# Side-chain replacements in a minibinder against an actinomycete AAA family ATPase

The target was an AAA family ATPase from Actinomycetes, and the sequence used may represent a single domain of the protein.

Target sequence: MLDPRWPARAVLEQAGGGAHGLLDAAALRTPVGRLSEGQRRRLDLAVTLAARPTTLLLDEPTNHLSARLVDELTAMVRDTSAAVVVATHDRQLLRDLADWPRLELGTAG

The site comprised several β-strands with their neighboring loops and a short helix. The starting binder was an 83-residue miniprotein, largely helical, with a short strand of its own.

Starting binder sequence: SRREEVRETLARIEALRRRAEREGKPTLMAYLDAMREYTLAVLEGRPPNEVPPGEGSSYVLFGPNITAEELDDVYRRLEELAQ

This is the structural model for those sequences.
């Protein structure tokens, strides 16, 4: 378990570095224990990407992300060599990855 | 070779689909059917079948570079998600 006194940057660098674009500079300097819920979710996602897993399953990863952060996520998933699977209803992400194979899960209704 | 890799990926998808069918897991079968159609298109040199995103719909997107070796882990993770 991570020491809550570490800055988010240190946690991300220990995970392998990279993916800093999901957090702003202020958040990166903030101790992990003091991050907001949204900042913590973004840190968790960044740590996952920084670890460079062989398989990357993202379940609704753009919830609570601004349009700019969705762009950052899109760039990161395109740059990875991992096997990527993304479940999403986010129109920006679907448009930006329109060239990826996809399966419709049904109408949200 | 790339063609051999694509055939291996297809064979693995088909094996995993039979497993999902035997276990009565229709959501997992649907995921594998989508991957199979993409893989067949690549092997046959056809443009992959592509449906524009519908309004309000949810989708599973698959990165285009999933290999046969990665499919066992993808299957396991999808199995966990489908529960």
């Amino acid at each position: 378990m991570l020491d809550p006194r570490w800055p988010a940057r240190a946690v991300l660098e220990q995970a392998g570095g990279g993916a800093h674009g999901l957090l702003d500079a202020a958040a990166l300097r903030t101790p992990v224990g003091r991050l907001s819920e949204g900042q913590r979710r973004r840190l968790d996602l960044a740590v996952t990407l920084a670890a460079r897993p062989t398989t990357l399953l993202l379940d609704e990863p753009t919830n609570h992300l601004s349009a700019r952060l969705v762009d950052e996520l899109t760039a990161m998933v395109r740059d990875t060599s991992a096997a990527v699977v993304v479940a999403t209803h986010d129109r920006q992400l679907l448009r930006d990855l329109a060239d990826w194979p996809r399966l419709e899960l049904g109408t949200a209704g | 070779s790339r063609r051999e890799e694509v055939r291996e990926t297809l064979a693995r998808i088909e094996a995993l689909r039979r497993r999902a069918e035997r276990e009565g897991k229709p959501t997992l079968m649907a995921y594998l059917d989508a991957m199979r159609e993409y893989t067949l298109a690549v092997l046959e040199g056809r443009p992959p079948n592509e449906v524009p995103p519908g309004e309000g719909s949810s989708y599973v997107l698959f990165g285009p570079n999933i290999t046969a070796e990665e499919l066992d882990d993808v299957y396991r993770r999808l199995e966990e998600l489908a529960q």

All structures and effects on binding described here were computed, and none was tested by experiment.

In the starting model, the binder's strand, Tyr59 to Phe62, lay between two target strands. Together with its flanking residues, it formed backbone hydrogen bonds to target Val84, Val86 and Thr88 on one side and target Pro101, Leu103 and Leu105 on the other. The binder's second helix rested against target Pro101, Leu103 and Leu105, and its third against target Thr55, Leu57 and Ala83.

Each design was built on and compared with the baseline, the best-ranked sequence up to that point. Replacements always refer to the binder.

## Design 1: valine 60 to proline

Replacing valine 60 with proline ranked far lower than the starting baseline. Binder Val60 had shared a backbone hydrogen bond with target Leu103 and packed against target Leu105, whereas the variant could not be placed reliably. Proline lacks an amide hydrogen and restricts the backbone, so it probably disrupted strand pairing.

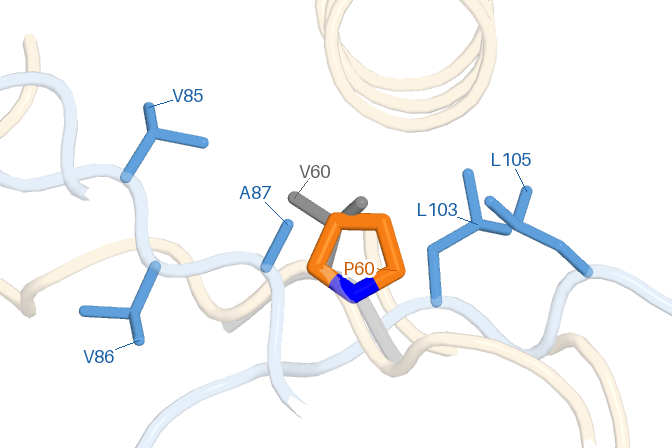
Valine 60 to proline near target Val85, Val86, Ala87, Leu103 and Leu105, with the old side chain gray, the new one orange and target residues blue. Only one of the repeated predictions is pictured each time, with dashes for its possible hydrogen bonds; the text follows the consensus of the predictions, so the two can differ.

## Design 2: glutamate 50 to alanine, leucine 61 to isoleucine, leucine 81 to proline

Predicted affinity fell when glutamate 50 was changed to alanine, leucine 61 to isoleucine and leucine 81 to proline. Binder Glu50 had formed a salt bridge with target Arg102, binder Leu61 had nestled among target Thr88, Leu94, Leu97 and Arg102, and binder Leu81 had touched target Leu57. No dependable binding mode emerged. The lost charge, altered branching or a proline in the third helix could each have contributed.

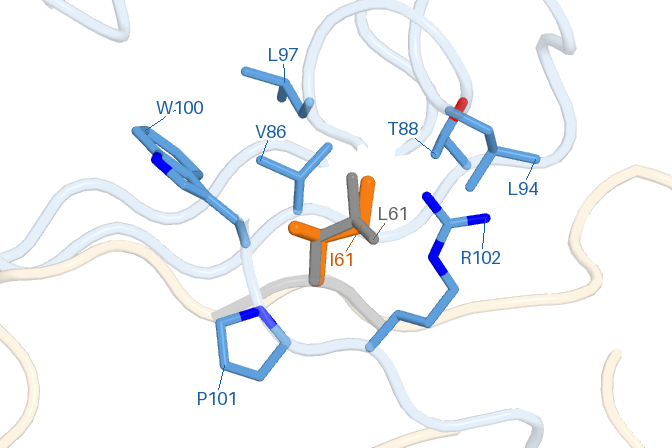
Leucine 61 to isoleucine among target Val86, Thr88, Leu94, Leu97, Trp100 and Arg102.

## Design 3: serine 58 to asparagine

Serine 58 to asparagine was predicted to be harmful. Just ahead of the strand, binder Ser58 had made backbone hydrogen bonds with target Leu105 and Gly106. The variant's placement was uncertain, leaving no contacts to compare, though the larger amide may have fitted poorly there.

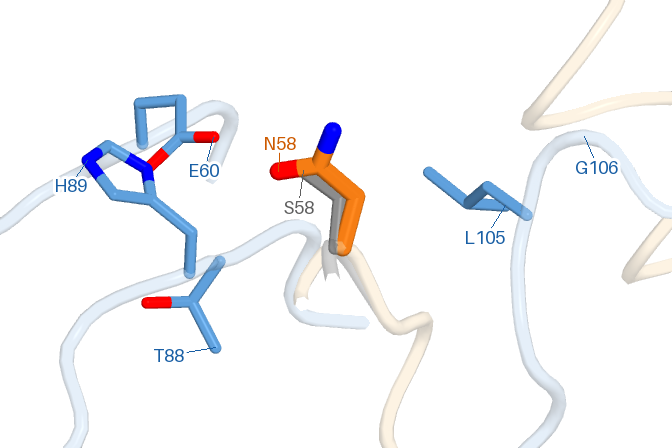
Serine 58 to asparagine beside target Glu60, Thr88, His89, Leu105 and Gly106.

## Design 4: glutamate 50 to glutamine, proline 52 to glutamate, arginine 77 to methionine

The combination of glutamate 50 to glutamine, proline 52 to glutamate and arginine 77 to methionine ranked higher and became the baseline. Binder position 50 traded its salt bridge with target Arg102 for a hydrogen bond to the backbone of target Ala98. Binder Pro52 had only grazed target Arg102, and its replacement made no lasting contact.

In the third helix, binder Met77 packed against target Thr55 and Leu57 as arginine had, and binder Leu81 gained contact with target Ala87. An uncharged side chain plausibly suited this largely nonpolar surface, but this design alone could not apportion the credit.

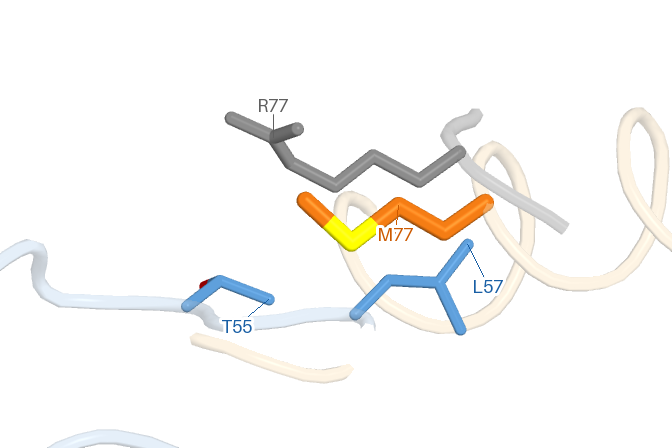
Arginine 77 to methionine against target Thr55 and Leu57.

## Design 5: tyrosine 59 to serine

With tyrosine 59 changed to serine, predicted affinity fell. Binder Tyr59 had packed against target Leu94, Arg102, Leu103 and Glu104. Serine kept the backbone bond to target Thr88 and hydrogen-bonded to target Glu104, but gave up that packing. Binder Val51 and Pro53 also lost their contacts with target Arg102, suggesting that the ring helped seat the neighboring loop. A new contact between binder Glu70 and target Thr55 did not compensate.

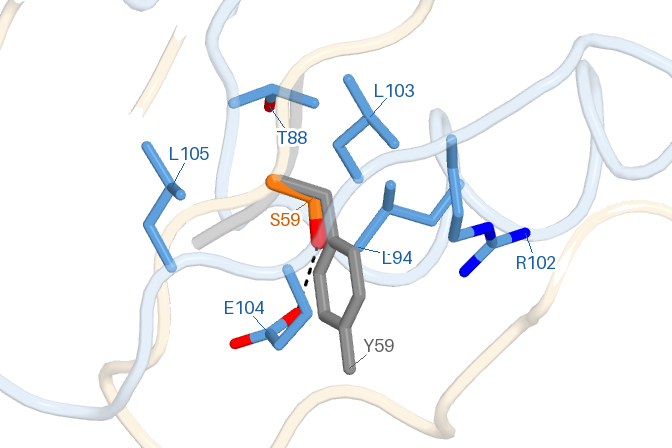
Tyrosine 59 to serine near target Thr88, Leu94, Arg102, Leu103 and Glu104.

## Design 6: serine 58 to proline, tyrosine 59 to glutamate, valine 60 to glutamate

Changing serine 58 to proline, tyrosine 59 to glutamate and valine 60 to glutamate was predicted to be very harmful. These consecutive binder residues had paired with the backbones of target Leu105, Thr88 and Leu103, respectively, and the variant had no trustworthy docking. A constrained backbone and acidic groups in place of packing side chains probably combined to unsettle the strand.

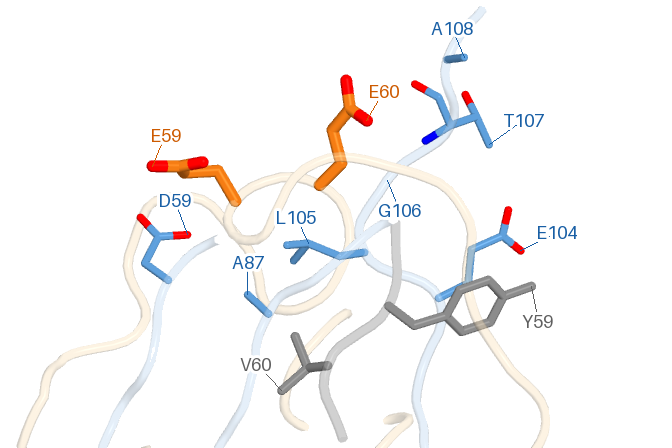
Tyrosine 59 to glutamate and valine 60 to glutamate, overlaid on the earlier design's pose near target Asp59, Ala87, Glu104 and Leu105.

## Design 7: tyrosine 59 to arginine

Tyrosine 59 to arginine ranked far below the baseline. Binder Arg59 retained the backbone bond to target Thr88, packed against target Leu94 and Glu104, and formed a salt bridge with the latter. Binder Ser58 also gained a hydrogen bond to target Glu60.

However, the packing against target Arg102 and Leu103 disappeared, and binder Val51 and Pro53 again let go of target Arg102. As with serine, a new polar interaction apparently could not substitute for the aromatic ring. Positive charge so close to target Arg102 may have added to the cost.

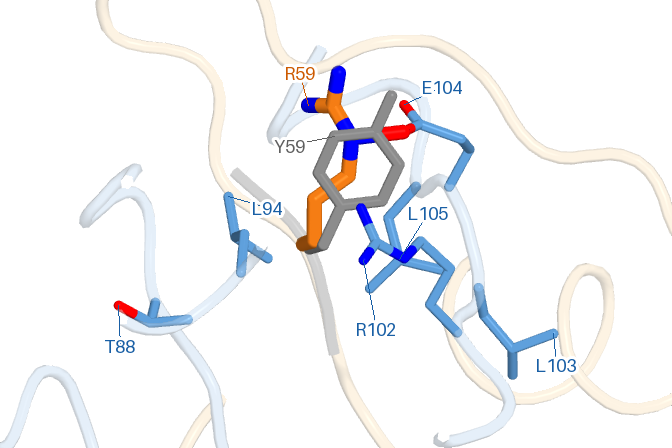
Tyrosine 59 to arginine near target Thr88, Leu94, Arg102, Leu103 and Glu104.

## Design 8: proline 26 to glutamate, tyrosine 59 to glutamate, valine 60 to aspartate

Predicted affinity fell sharply with proline 26 to glutamate, tyrosine 59 to glutamate and valine 60 to aspartate. Binder Pro26, in the second helix, had no persistent contact with the target, while binder Tyr59 and Val60 lay at the heart of the interface. The model found no convincing arrangement. Burying adjacent carboxylates near target Glu104 and Leu105 was the likelier problem, although the replacements were not separated.

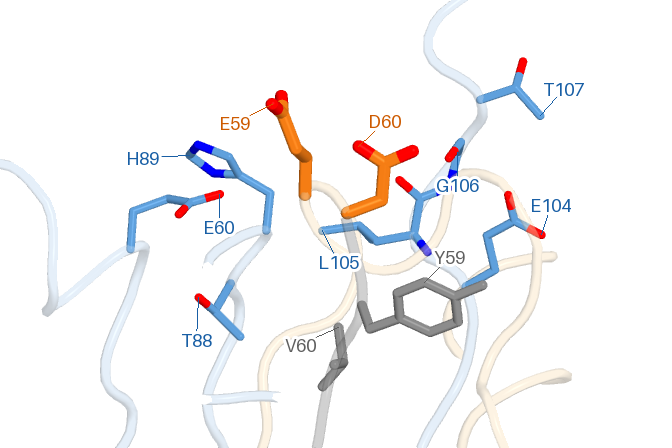
Tyrosine 59 to glutamate and valine 60 to aspartate, superimposed on the earlier design's pose near target Glu60, Thr88, Glu104 and Leu105.

## Design 9: alanine 30 to isoleucine, tyrosine 59 to serine, aspartate 73 to serine

A design carrying alanine 30 to isoleucine, tyrosine 59 to serine and aspartate 73 to serine ranked much lower. Binder Ala30 had touched target Leu103, and binder Asp73 target Thr55. Ser59 alone had still allowed a defined complex, but this variant did not. Crowding by isoleucine or the loss of aspartate may therefore have compounded the missing ring.

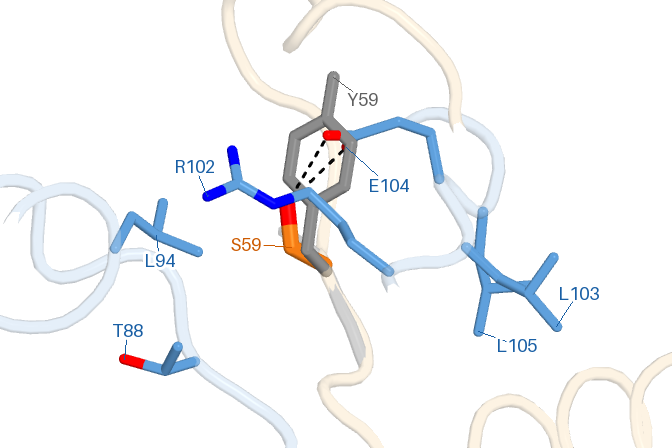
Tyrosine 59 to serine with target Thr88, Leu94, Arg102, Leu103 and Glu104.

## Design 10: alanine 34 to aspartate, serine 58 to threonine, proline 64 to aspartate

Together, alanine 34 to aspartate, serine 58 to threonine and proline 64 to aspartate were predicted to be strongly harmful. Binder Ala34 had lightly brushed target Pro101, Arg102 and Leu103, binder Ser58 had paired with target Leu105, and binder Pro64 had rested on target Trp100. The resulting complex was too uncertain to interpret. Charges beside nonpolar surfaces and added branching at position 58 were both possible causes.

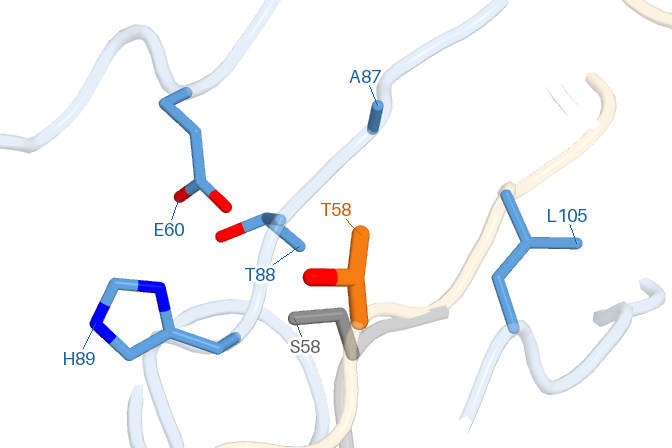
Serine 58 to threonine beside target Glu60, Ala87, Thr88, His89 and Leu105.

## Design 11: methionine 77 to arginine

Reverting methionine 77 to arginine ranked lower. Both side chains packed against target Thr55 and Leu57, and binder Asp73 even regained a hydrogen bond to target Thr55, so the contacts did not explain the decline. The isolated reversion did suggest that methionine had contributed to the gain in design 4, perhaps because it was easier to bury than a charged group.

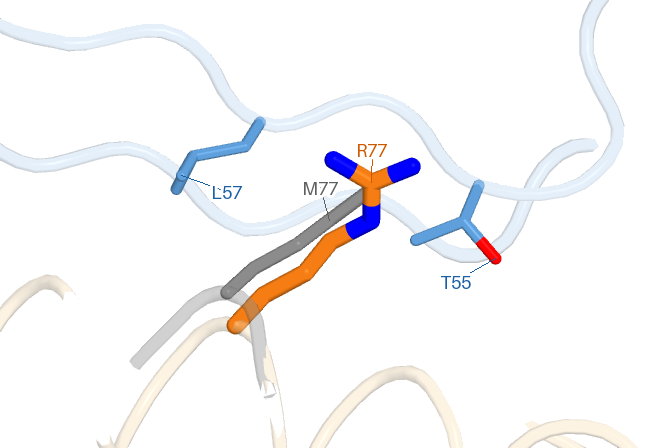
Methionine 77 to arginine against target Thr55 and Leu57.

## Design 12: tyrosine 38 to alanine, valine 60 to aspartate, phenylalanine 62 to glutamate

Tyrosine 38 to alanine, valine 60 to aspartate and phenylalanine 62 to glutamate produced a large fall in predicted affinity. Binder Tyr38 and Phe62 had both packed against target Pro101, with Phe62 also reaching target Val85, and binder Val60 had contacted target Leu105. No reliable complex was obtained. Stripping away the rings and making the strand acidic probably damaged this hydrophobic cluster, and possibly the binder's own fold.

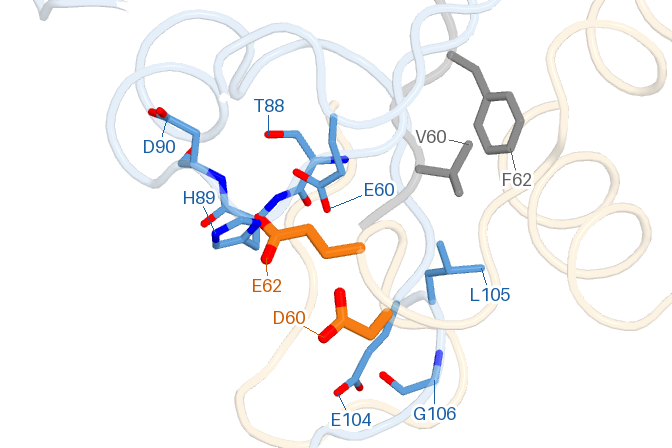
Phenylalanine 62 to glutamate and valine 60 to aspartate, placed on the earlier design's pose near target Glu60, Thr88, Glu104 and Leu105.

## Design 13: serine 58 to phenylalanine

Serine 58 to phenylalanine ranked below the baseline. Binder Phe58 kept the backbone bond to target Leu105 and packed against target Glu60, Ala87, Thr88 and Leu105, while binder Leu61 gained packing on target Val86. In exchange, binder Tyr59 lost contact with target Leu103, and binder Pro53 with target Arg102. The ring may have displaced its neighbors, which would fit the asparagine result in pointing to a preference for a small residue.

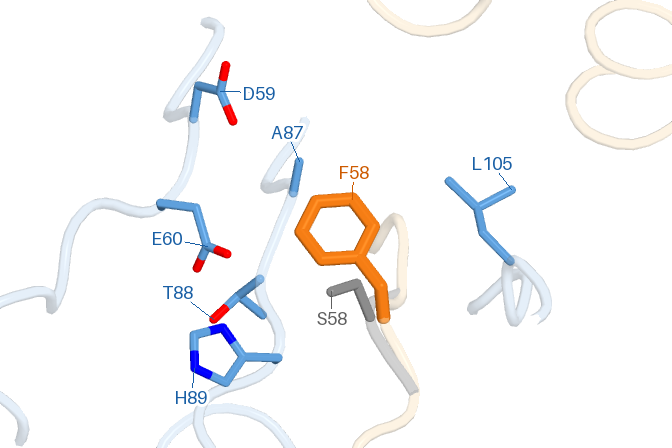
Serine 58 to phenylalanine among target Asp59, Glu60, Ala87, Thr88, His89 and Leu105.

## Design 14: glutamate 70 to lysine

Predicted affinity rose with glutamate 70 to lysine, which was carried into the baseline. Binder Glu70, in the third helix, had packed against target Ala83. Lysine kept that contact, extended to target Thr54 and hydrogen-bonded to the backbone of target Ser81. Its amino group can donate to a backbone carbonyl, which a carboxylate cannot, and this probably helped secure the helix. Binder Leu61, Asn65 and Leu78 also gained packing on target Val86, Ser81 and Val85, respectively.

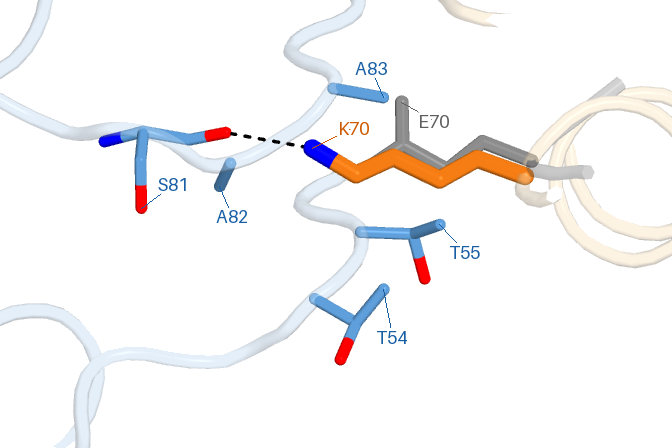
Glutamate 70 to lysine near target Thr54, Thr55, Ser81, Ala82 and Ala83.

## Design 15: glycine 54 to arginine

Glycine 54 to arginine was predicted to be helpful and joined the baseline. In the loop preceding the strand, binder Gly54 had made a backbone hydrogen bond to target Arg91, whereas arginine formed a salt bridge with target Glu104. Binder Gln50 added a hydrogen bond to the backbone of target Trp100, and binder Leu61 packed against that same residue. Unlike arginine at position 59, this one reached target Glu104 with the tyrosine still in place, a likely reason for the different outcome.

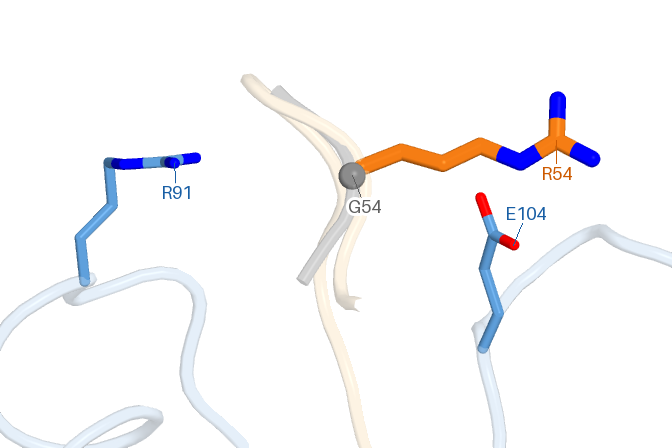
Glycine 54 to arginine near target Arg91 and Glu104.

## Design 16: lysine 70 to leucine

When lysine 70 was changed to leucine, the design ranked lower. Binder Leu70 still touched target Ala83 but lost the packing against target Thr54 and the hydrogen bond to target Ser81. Like glutamate, leucine was shorter and had no side-chain donor, supporting the inference that lysine's reach and amino group mattered.

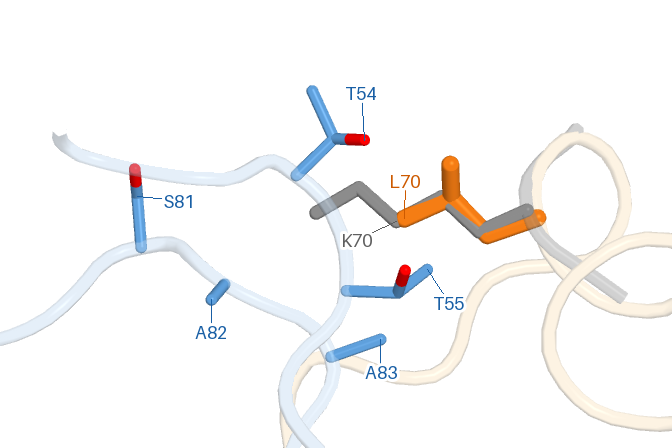
Lysine 70 to leucine near target Thr54, Thr55, Ser81, Ala82 and Ala83.

## Design 17: leucine 81 to phenylalanine

Leucine 81 to phenylalanine was predicted to be harmless, ranking about level with the baseline, and was not kept. Binder Phe81 preserved the packing against target Leu57 and Ala87 and also reached target Asp59. Elsewhere, binder Gln50 lost its hydrogen bonds to target Ala98 and Trp100, while binder Asn49 bonded to the target Ala98 backbone and binder Phe62 packed against target Val85. The helix end seemed to have room for either hydrophobic residue.

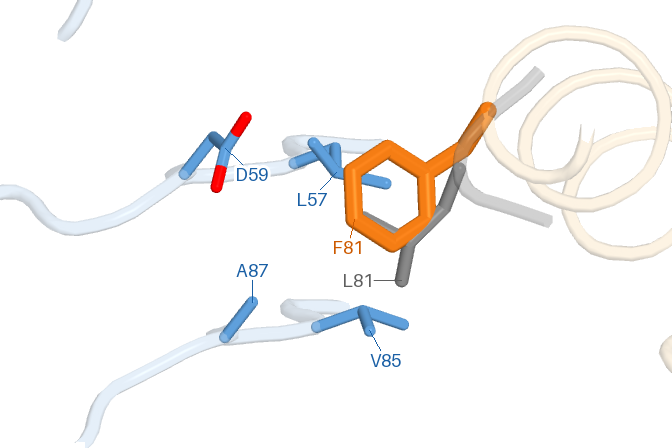
Leucine 81 to phenylalanine near target Leu57, Asp59, Val85 and Ala87.

## The final design

Design 15 was the best overall. It ranked far higher than the start, and its interface was modeled with confidence. It carried glutamate 50 to glutamine, proline 52 to glutamate, glycine 54 to arginine, glutamate 70 to lysine and arginine 77 to methionine.

Final binder sequence: SRREEVRETLARIEALRRRAEREGKPTLMAYLDAMREYTLAVLEGRPPNQVEPREGSSYVLFGPNITAEKLDDVYRMLEELAQ

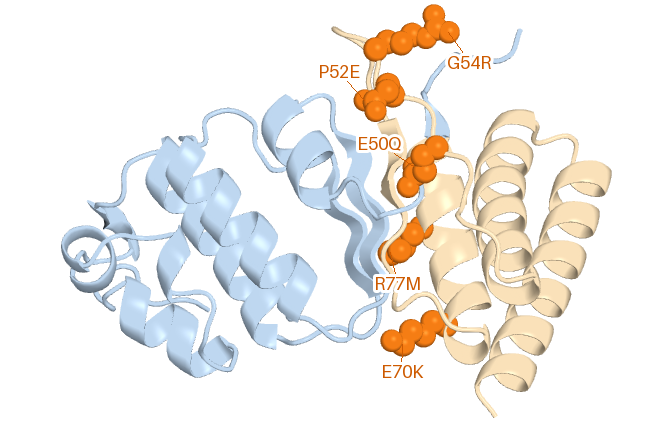
The whole final complex, with the target pale blue, the binder pale orange and side chains that differ from the start shown as orange spheres.

## What the target wanted from a binder

Above all, the predictions favored an intact binder strand paired with the target segments Val84 to Thr88 and Pro101 to Leu105. They preferred a small serine at binder position 58 and the aromatic Tyr59 against target Leu94 and Arg102. Nonpolar Val60, Leu61 and Phe62 completed the modeled core, flanked by binder Tyr31, Ala34, Tyr38 and Pro64, although of these only Val60 was replaced on its own.

The gains came from around that core. The models favored long, positively charged side chains at binder position 54, for target Glu104, and at position 70, for the backbone of target Ser81. Methionine was preferred to arginine at binder position 77, over target Thr55 and Leu57, and either leucine or phenylalanine served at position 81. Binder Gln50 and Glu52 arrived in a group, so their individual value remained unknown.

The predictions argued against proline in the strand, larger residues at binder position 58 and trading the Tyr59 ring for a hydrogen bond or salt bridge. Every design with acidic residues in the strand also ranked far lower, though each carried several replacements. Added contacts were not favored when they came at the expense of the central packing.